User: The target is a bacterial DUF427 domain-containing protein.

Target sequence: MWKYTGRERPSFAEEPGPGQESVWDYPRPPEVVACDSLVEVQLGAAMLVSTRQSQRVLETASPPTYYLPPDAVDWSLLVKTADRSFCEWKGAATYWALAYDSKKVPVAWSYEGPSERFASIDGFLSCYPGRIACFVDGERVQPQPGEFYGGWVTSTIAGPVKGGPGTGHW

Starting minibinder: MKEKVKEVEGYRIRMIYDPEKLLLTVLVKILKTGQEVKYTFDLSYGATKEKLRFYAKWAAEDLKEKYGQPISASAFPLEEVVLN

Here is the predicted structure of the unmutated complex.
């Protein structure tokens, strides 16, 4: 059973300012919410994604993860890697690297055939903001701490966010 | 960290559980080709014997589908790594 579920902020939670949302108000189990912010993912001068039709996955203690519609993605810039992961809720993930990267380091992932709760992100792409440049309404996104986590940290959220030392059980 | 390494039926399998992050990583090397595959399981929603057995079956089936080389789910003793 989780200690934090979004029903009550813990005492250490930061108070959200005007226009901010607290990650401690996000639910558990996670929720998917449509988002009309401009989301851009760039590779130098090339644009991997530009869309106003993203989906945000919201979970207590974590920054949102933005999932981008496949019809907005320039798939010619990506290749699959051999890596996979499985999430009880979202199903199997496929990992993507930049096509020119001979080491095939993953920069993005997508879920195929997720459970009904997450059907709206089926085939949608999300990116690691620490590995590829991501922007929300022109703001450069900062990465969530922690190698596995791919949450998108922007000025519009109030933390502290999960991922640093001592936060594994948040 | 808890870790177990084994070789079975032409695979080298390294299973690593990080209880601080609640993450289970399974690194598979196909010995014939040298190809490497990484599976990651997020256990932050809890880990039961039943769930870990499902993950073992899932990984075995994924390897069979992608690489055509059979491997039983018993090659992945995930519950020993996570629950011991």
């Amino acid at each position: 059973m989780w200690k934090y579920t979004g029903r009550e902020r813990p005492s250490f939670a930061e108070e959200p300012g005007p226009g901010q949302e607290s990650v401690w108000d996000y639910p558990r189990p996670p929720e998917v919410v449509a988002c009309d912010s401009l989301v851009e993912v760039q590779l130098g001068a090339a644009m991997l994604v530009s869309t106003r039709q993203s989906q945000r996955v919201l979970e207590t203690a974590s920054p949102p993860t933005y999932y981008l519609p496949p019809d907005a993605v320039d798939w010619s810039l990506l290749v699959k890697t051999a890596d996979r992961s499985f999430c009880e809720w979202k199903g199997a993930a496929t990992y993507w690297a930049l096509a020119y990267d001979s080491k095939k380091v993953p920069v993005a992932w997508s879920y195929e055939g997720p459970s009904e709760r997450f059907a709206s992100i089926d085939g949608f792409l999300s990116c690691y903001p620490g590995r590829i440049a991501c922007f929300v309404d022109g703001e450069r996104v900062q990465p969530q701490p922690g190698e596995f986590y791919g949450g998108w940290v922007t000025s519009t959220i109030a933390g502290p966010v999960k991922g640093g030392p001592g936060t594994g059980h948040w | 960290m808890k870790e177990k390494v084994k070789e079975v039926e032409g695979y080298r399998i390294r299973m690593i559980y990080d209880p601080e992050k609640l993450l289970l990583t399974v690194l598979v090397k196909i010995l014939k080709t040298g190809q490497e595959v990484k599976y990651t399981f997020d256990l932050s929603y809890g880990a039961t014997k039943e769930k870990l057995r499902f993950y073992a079956k899932w990984a075995a089936e994924d390897l069979k589908e992608k690489y055509g080389q059979p491997i039983s789910a018993s090659a992945f003793p995930l519950e020993e790594v996570v629950l011991n």

Every structure and effect discussed here is computationally predicted, and no binding has been measured.

The first trial mutates the binder with L23->K + E36->R. L23 rests against the target's F148, while E36 only grazes its A82. What happens?

Reply: The calculation is essentially indifferent, so the starting design remains the parent. K23 still lies against F148, perhaps through the hydrocarbon part of its side chain, and R36 stays at the fringe of A82. Small contact shifts elsewhere make no net difference.

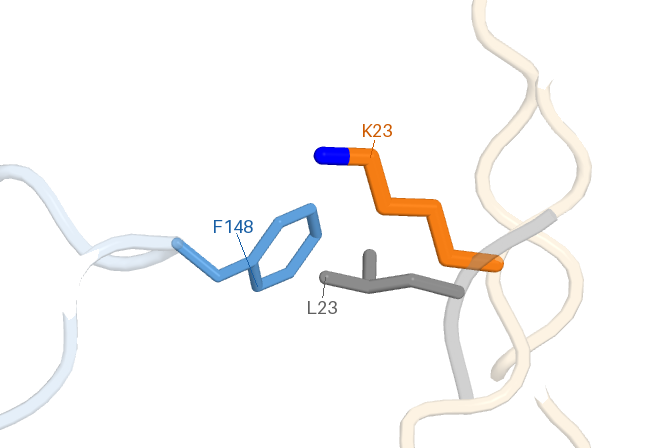
L23->K beside the target's F148, with the old side chain gray, the new one orange and the target residue blue. Dashes in these pictures mark polar contacts in a single prediction; the text follows the consensus of the predictions, so the two can differ.

User: What about E36->F alone, at that strand position skimming the target's A82?

Reply: It is inferior by the score. F36 hardly reaches A82 either, and binder S44 loses its backbone hydrogen bond to target W2. The ring may simply be left exposed, though the contacts give no clear explanation.

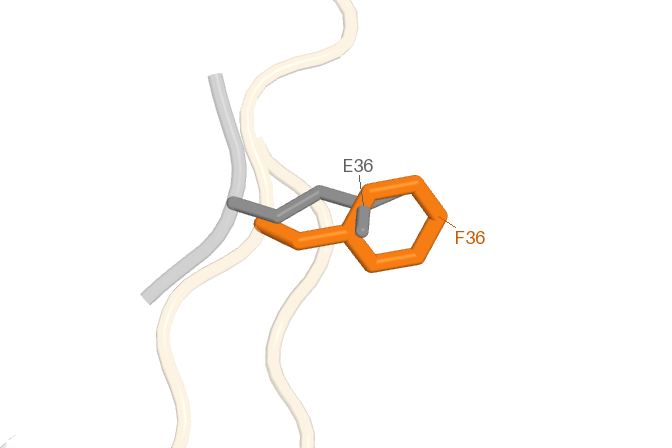
E36->F, with no target residue near enough to draw.

User: Next is E20->K + Y39->W. E20, in a loop, brushes the target's G168 and H169; Y39, on strand 4, packs against its R84.

Reply: The predicted effect is negative, and the model can no longer place the binder reliably. Tryptophan may be too bulky beside R84, but the charge reversal could equally be responsible.

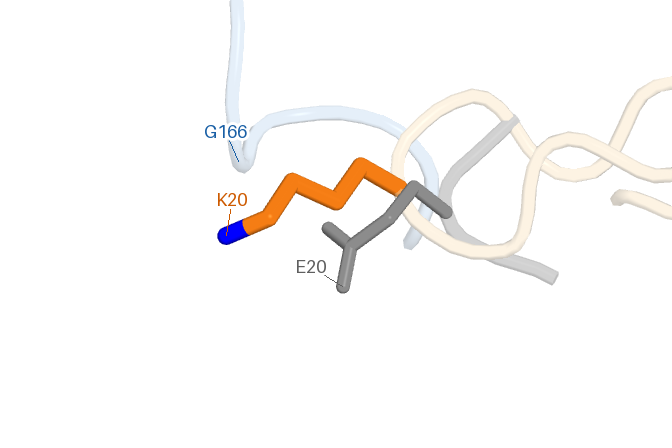
E20->K near the target's G166.

User: And K66->L? This lysine on helix 1 sits close to the target's R84, which is also positive.

Reply: That mutation is predicted to boost binding, and it enters the parent. L66 touches R84 only lightly, so relief of charge repulsion is the likely reason. Binder K38 also gains a backbone hydrogen bond with target A82, although a few contacts elsewhere lapse.

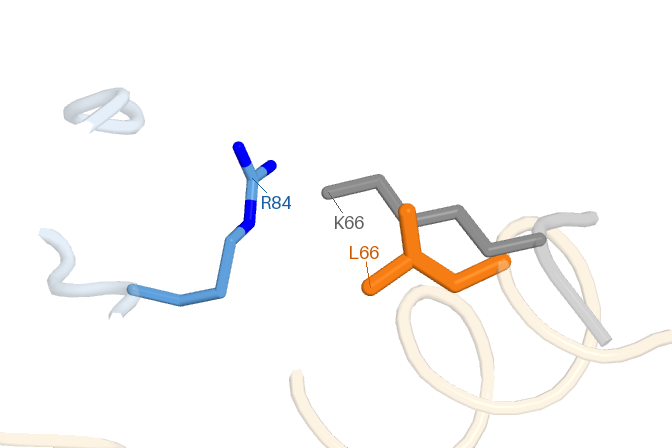
K66->L next to the target's R84.

User: How does K38->L fare? K38, on strand 4, pairs its backbone with that of the target's A82 and R84.

Reply: It is disfavored by the calculation. L38 keeps the hydrogen bond to R84 but loses the one to A82. The target's acidic D83 is nearby and probably suits a positive side chain better than a hydrophobic one.

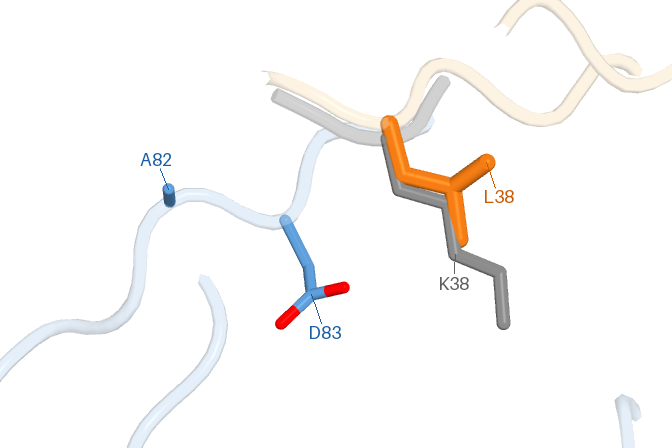
K38->L with the target's A82 and D83.

User: Now T40->D + L66->V. T40 makes a backbone hydrogen bond with the target's R84 and leans on its F148, while L66 just reaches R84.

Reply: The predicted effect is strongly negative, with no dependable binding arrangement. Aspartate is a poor strand former and an awkward neighbor for an aromatic ring, while valine is less suited to a helix than leucine. Either could contribute.

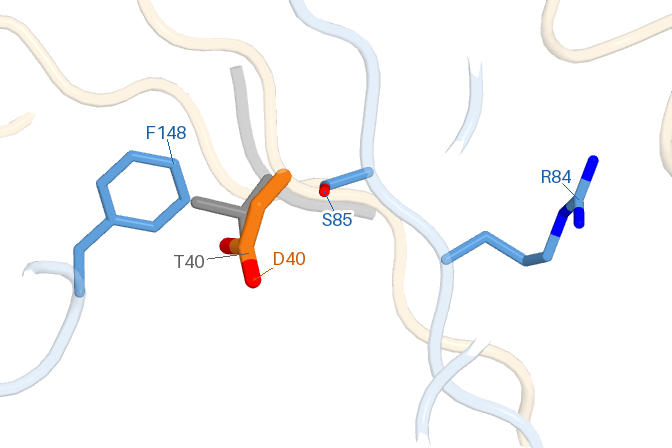
T40->D among the target's R84, S85 and F148.

User: What of K38->R + Q69->M? K38 has its backbone bonds to the target's A82 and R84, and Q69, in a loop, has no lasting target contact.

Reply: This pair is superior by the score and is carried forward. R38 preserves the backbone pairing and adds a salt bridge with target D83, though binder D42 comes off target F148. M69 makes no stable contact. The salt bridge is a plausible cause, but the trial cannot separate the mutations.

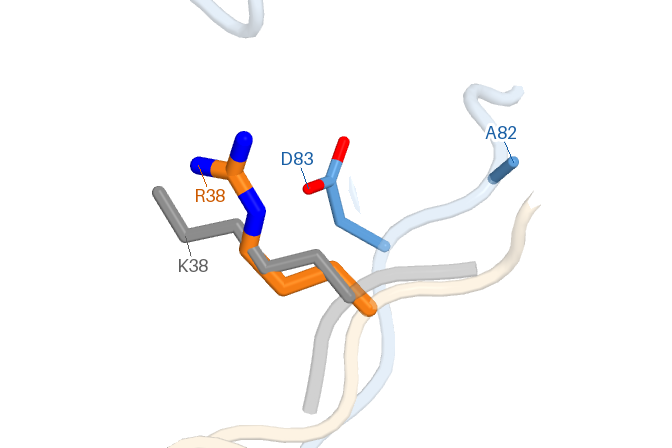
K38->R alongside the target's A82 and D83.

User: Then V37->I + D62->F. V37 lightly touches the target's A82 and R84, and D62, on helix 1, forms a salt bridge with R84.

Reply: Together they are predicted to diminish binding sharply. I37 packs against A82 and F62 against R84, but the salt bridge is gone, as are binder R38's backbone bond to A82 and L66's packing on R84. Nonpolar contact seems a poor substitute for the charge pair, although I37 may share responsibility.

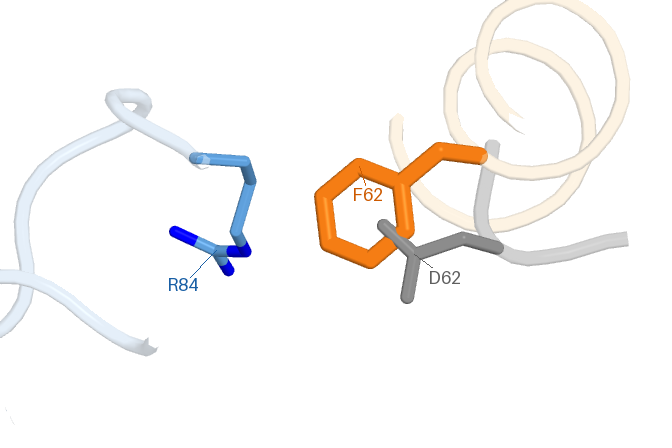
D62->F facing the target's R84.

User: What does R38->E + F41->M do? R38 has its backbone pairing and the salt bridge to target D83, and F41 lies against target F86.

Reply: The calculation heavily disfavors it and yields no trustworthy complex. E38 would put a negative charge beside D83, and M41 would remove ring-to-ring packing with F86. Their separate effects are unknown.

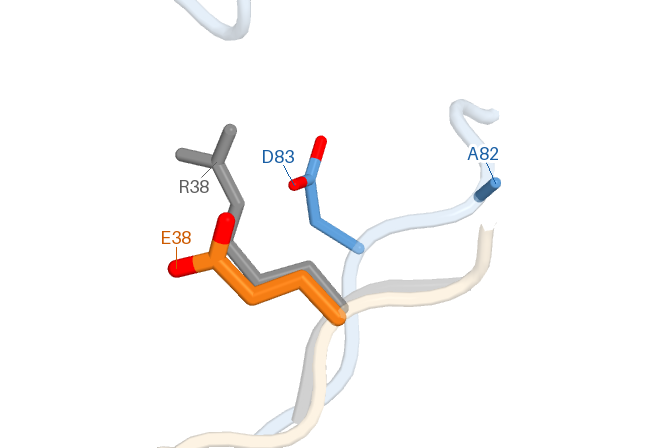
R38->E near the target's A82 and D83.

User: On strand 3, consider L22->I + K29->R. L22 grazes the target's H169, and K29 has no persistent contact with the target.

Reply: The predicted effect is positive, making this the new parent. I22 sits more fully against H169, while R29 still has no steady partner on the target. Isoleucine's branched shape suits strands and may improve the fit, but neither mutation is tested alone.

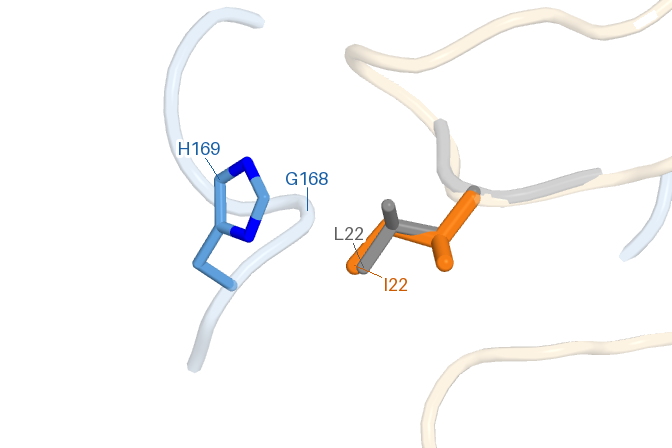
L22->I by the target's G168 and H169.

User: How about W58->Y? This helix 1 tryptophan covers the target's S85, F86 and A92.

Reply: It is far inferior by the score. Y58 retains F86 and A92 but loses S85, and binder Y67 no longer packs against target R84. The smaller ring probably fills this patch less completely.

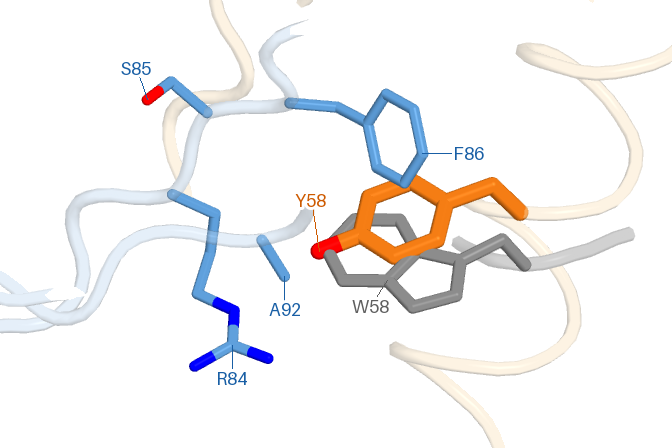
W58->Y with the target's R84, S85, F86 and A92.

User: And V37->A + F54->M? V37 skims the target's A82, while F54, on helix 1, presses against its F86.

Reply: A large drop in binding is predicted. A37 remains marginal at A82, M54 scarcely reaches F86, and binder L66 and Y67 both come off target R84. Lost aromatic packing is a likely factor, though alanine could also weaken the strand.

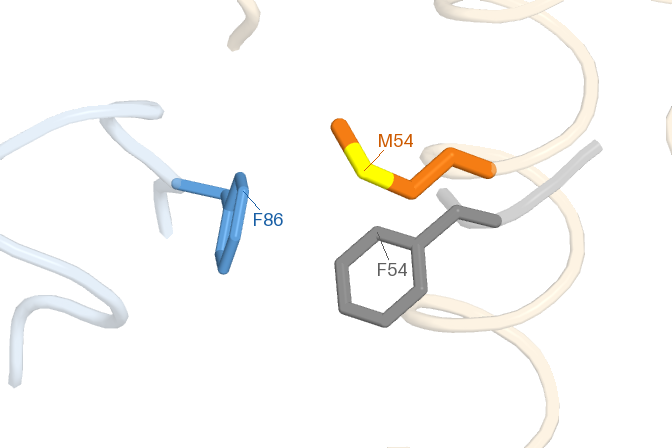
F54->M beside the target's F86.

User: What about A60->K, at a helix 1 position with no regular target contact?

Reply: The predicted effect is about neutral, and the parent stands. K60 does not engage the target either, which probably explains the tolerance.

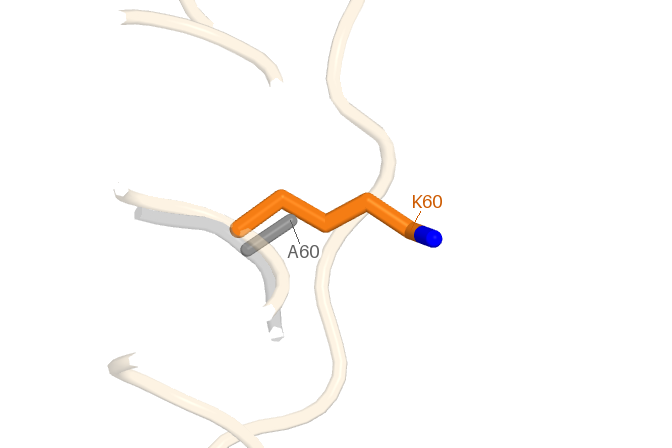
A60->K, with no target residue within drawing range.

User: Next, W58->F + P70->S. W58 spans the target's S85, F86 and A92; P70 is in a loop without steady target contact.

Reply: This is strongly disfavored by the calculation. Like tyrosine, F58 keeps F86 and A92 but misses S85, and binder Y67 again leaves target R84. S70 stays unengaged. The repeated pattern suggests that tryptophan's size matters, although losing the proline may add to the cost.

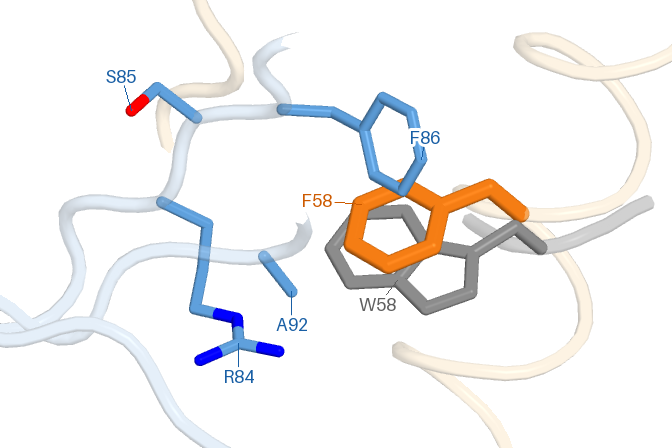
W58->F with the target's R84, S85, F86 and A92.

User: What happens with D62->K, replacing the aspartate that pairs with the target's R84?

Reply: It is predicted to diminish binding greatly. K62 finds no stable target contact, and binder Y45 loses its hold on target E59. Binder R38 trades its backbone bond to target A82 for one to D83, and T40 gains contacts with target S85 and F86, without compensating. Together with the phenylalanine variant, this suggests that R84 needs an acidic partner here.

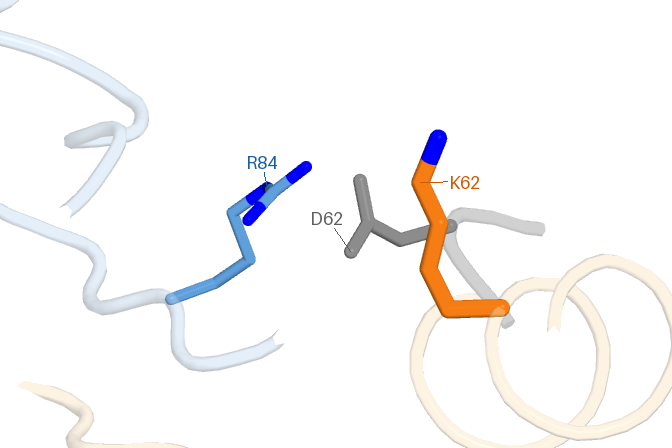
D62->K opposite the target's R84.

User: Which design is best overall?

Reply: The one carrying L22->I + K29->R + K38->R + K66->L + Q69->M. It is far superior to the start by the score, and its interface is predicted with confidence.

Final sequence: MKEKVKEVEGYRIRMIYDPEKILLTVLVRILKTGQEVRYTFDLSYGATKEKLRFYAKWAAEDLKELYGMPISASAFPLEEVVLN

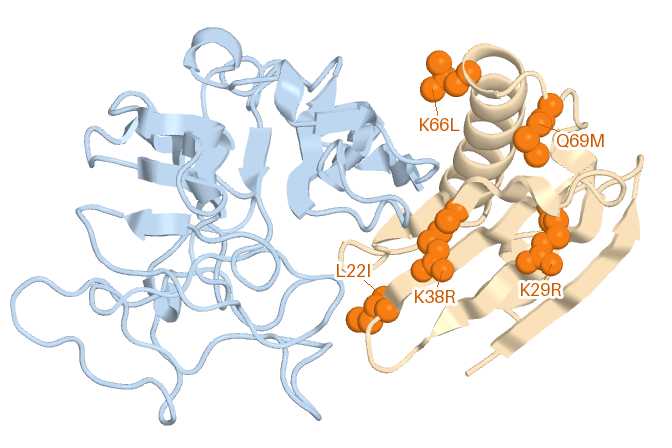
The final complex, with the target pale blue, the binder pale orange and side chains that differ from the start as orange spheres.

User: So what does this target want from a binder?

Reply: The predictions favor a binder strand that pairs with the target's A82 and R84 through the backbone at positions 38 and 40. A positive side chain suits 38, near target D83, although that salt bridge does not persist in the final model.

Around target F86 they favor aromatics: binder F41, F54, Y55 and especially the large W58. Target R84 is best met by an acid at 62 and an uncharged leucine at 66, with binder Y39 and Y67 packing alongside. At the edges, binder I22 meets target H169, residues 23 and 42 meet F148, K51 pairs with E88, and Y45 contacts W2, E59 and W89.

The predictions argue against a positive charge at 62 or 66, a smaller ring at 58 and leucine at 38. Less certainly, since these appear only in paired mutations, they discourage acids at 38 or 40 and methionine in place of the rings at 41 or 54.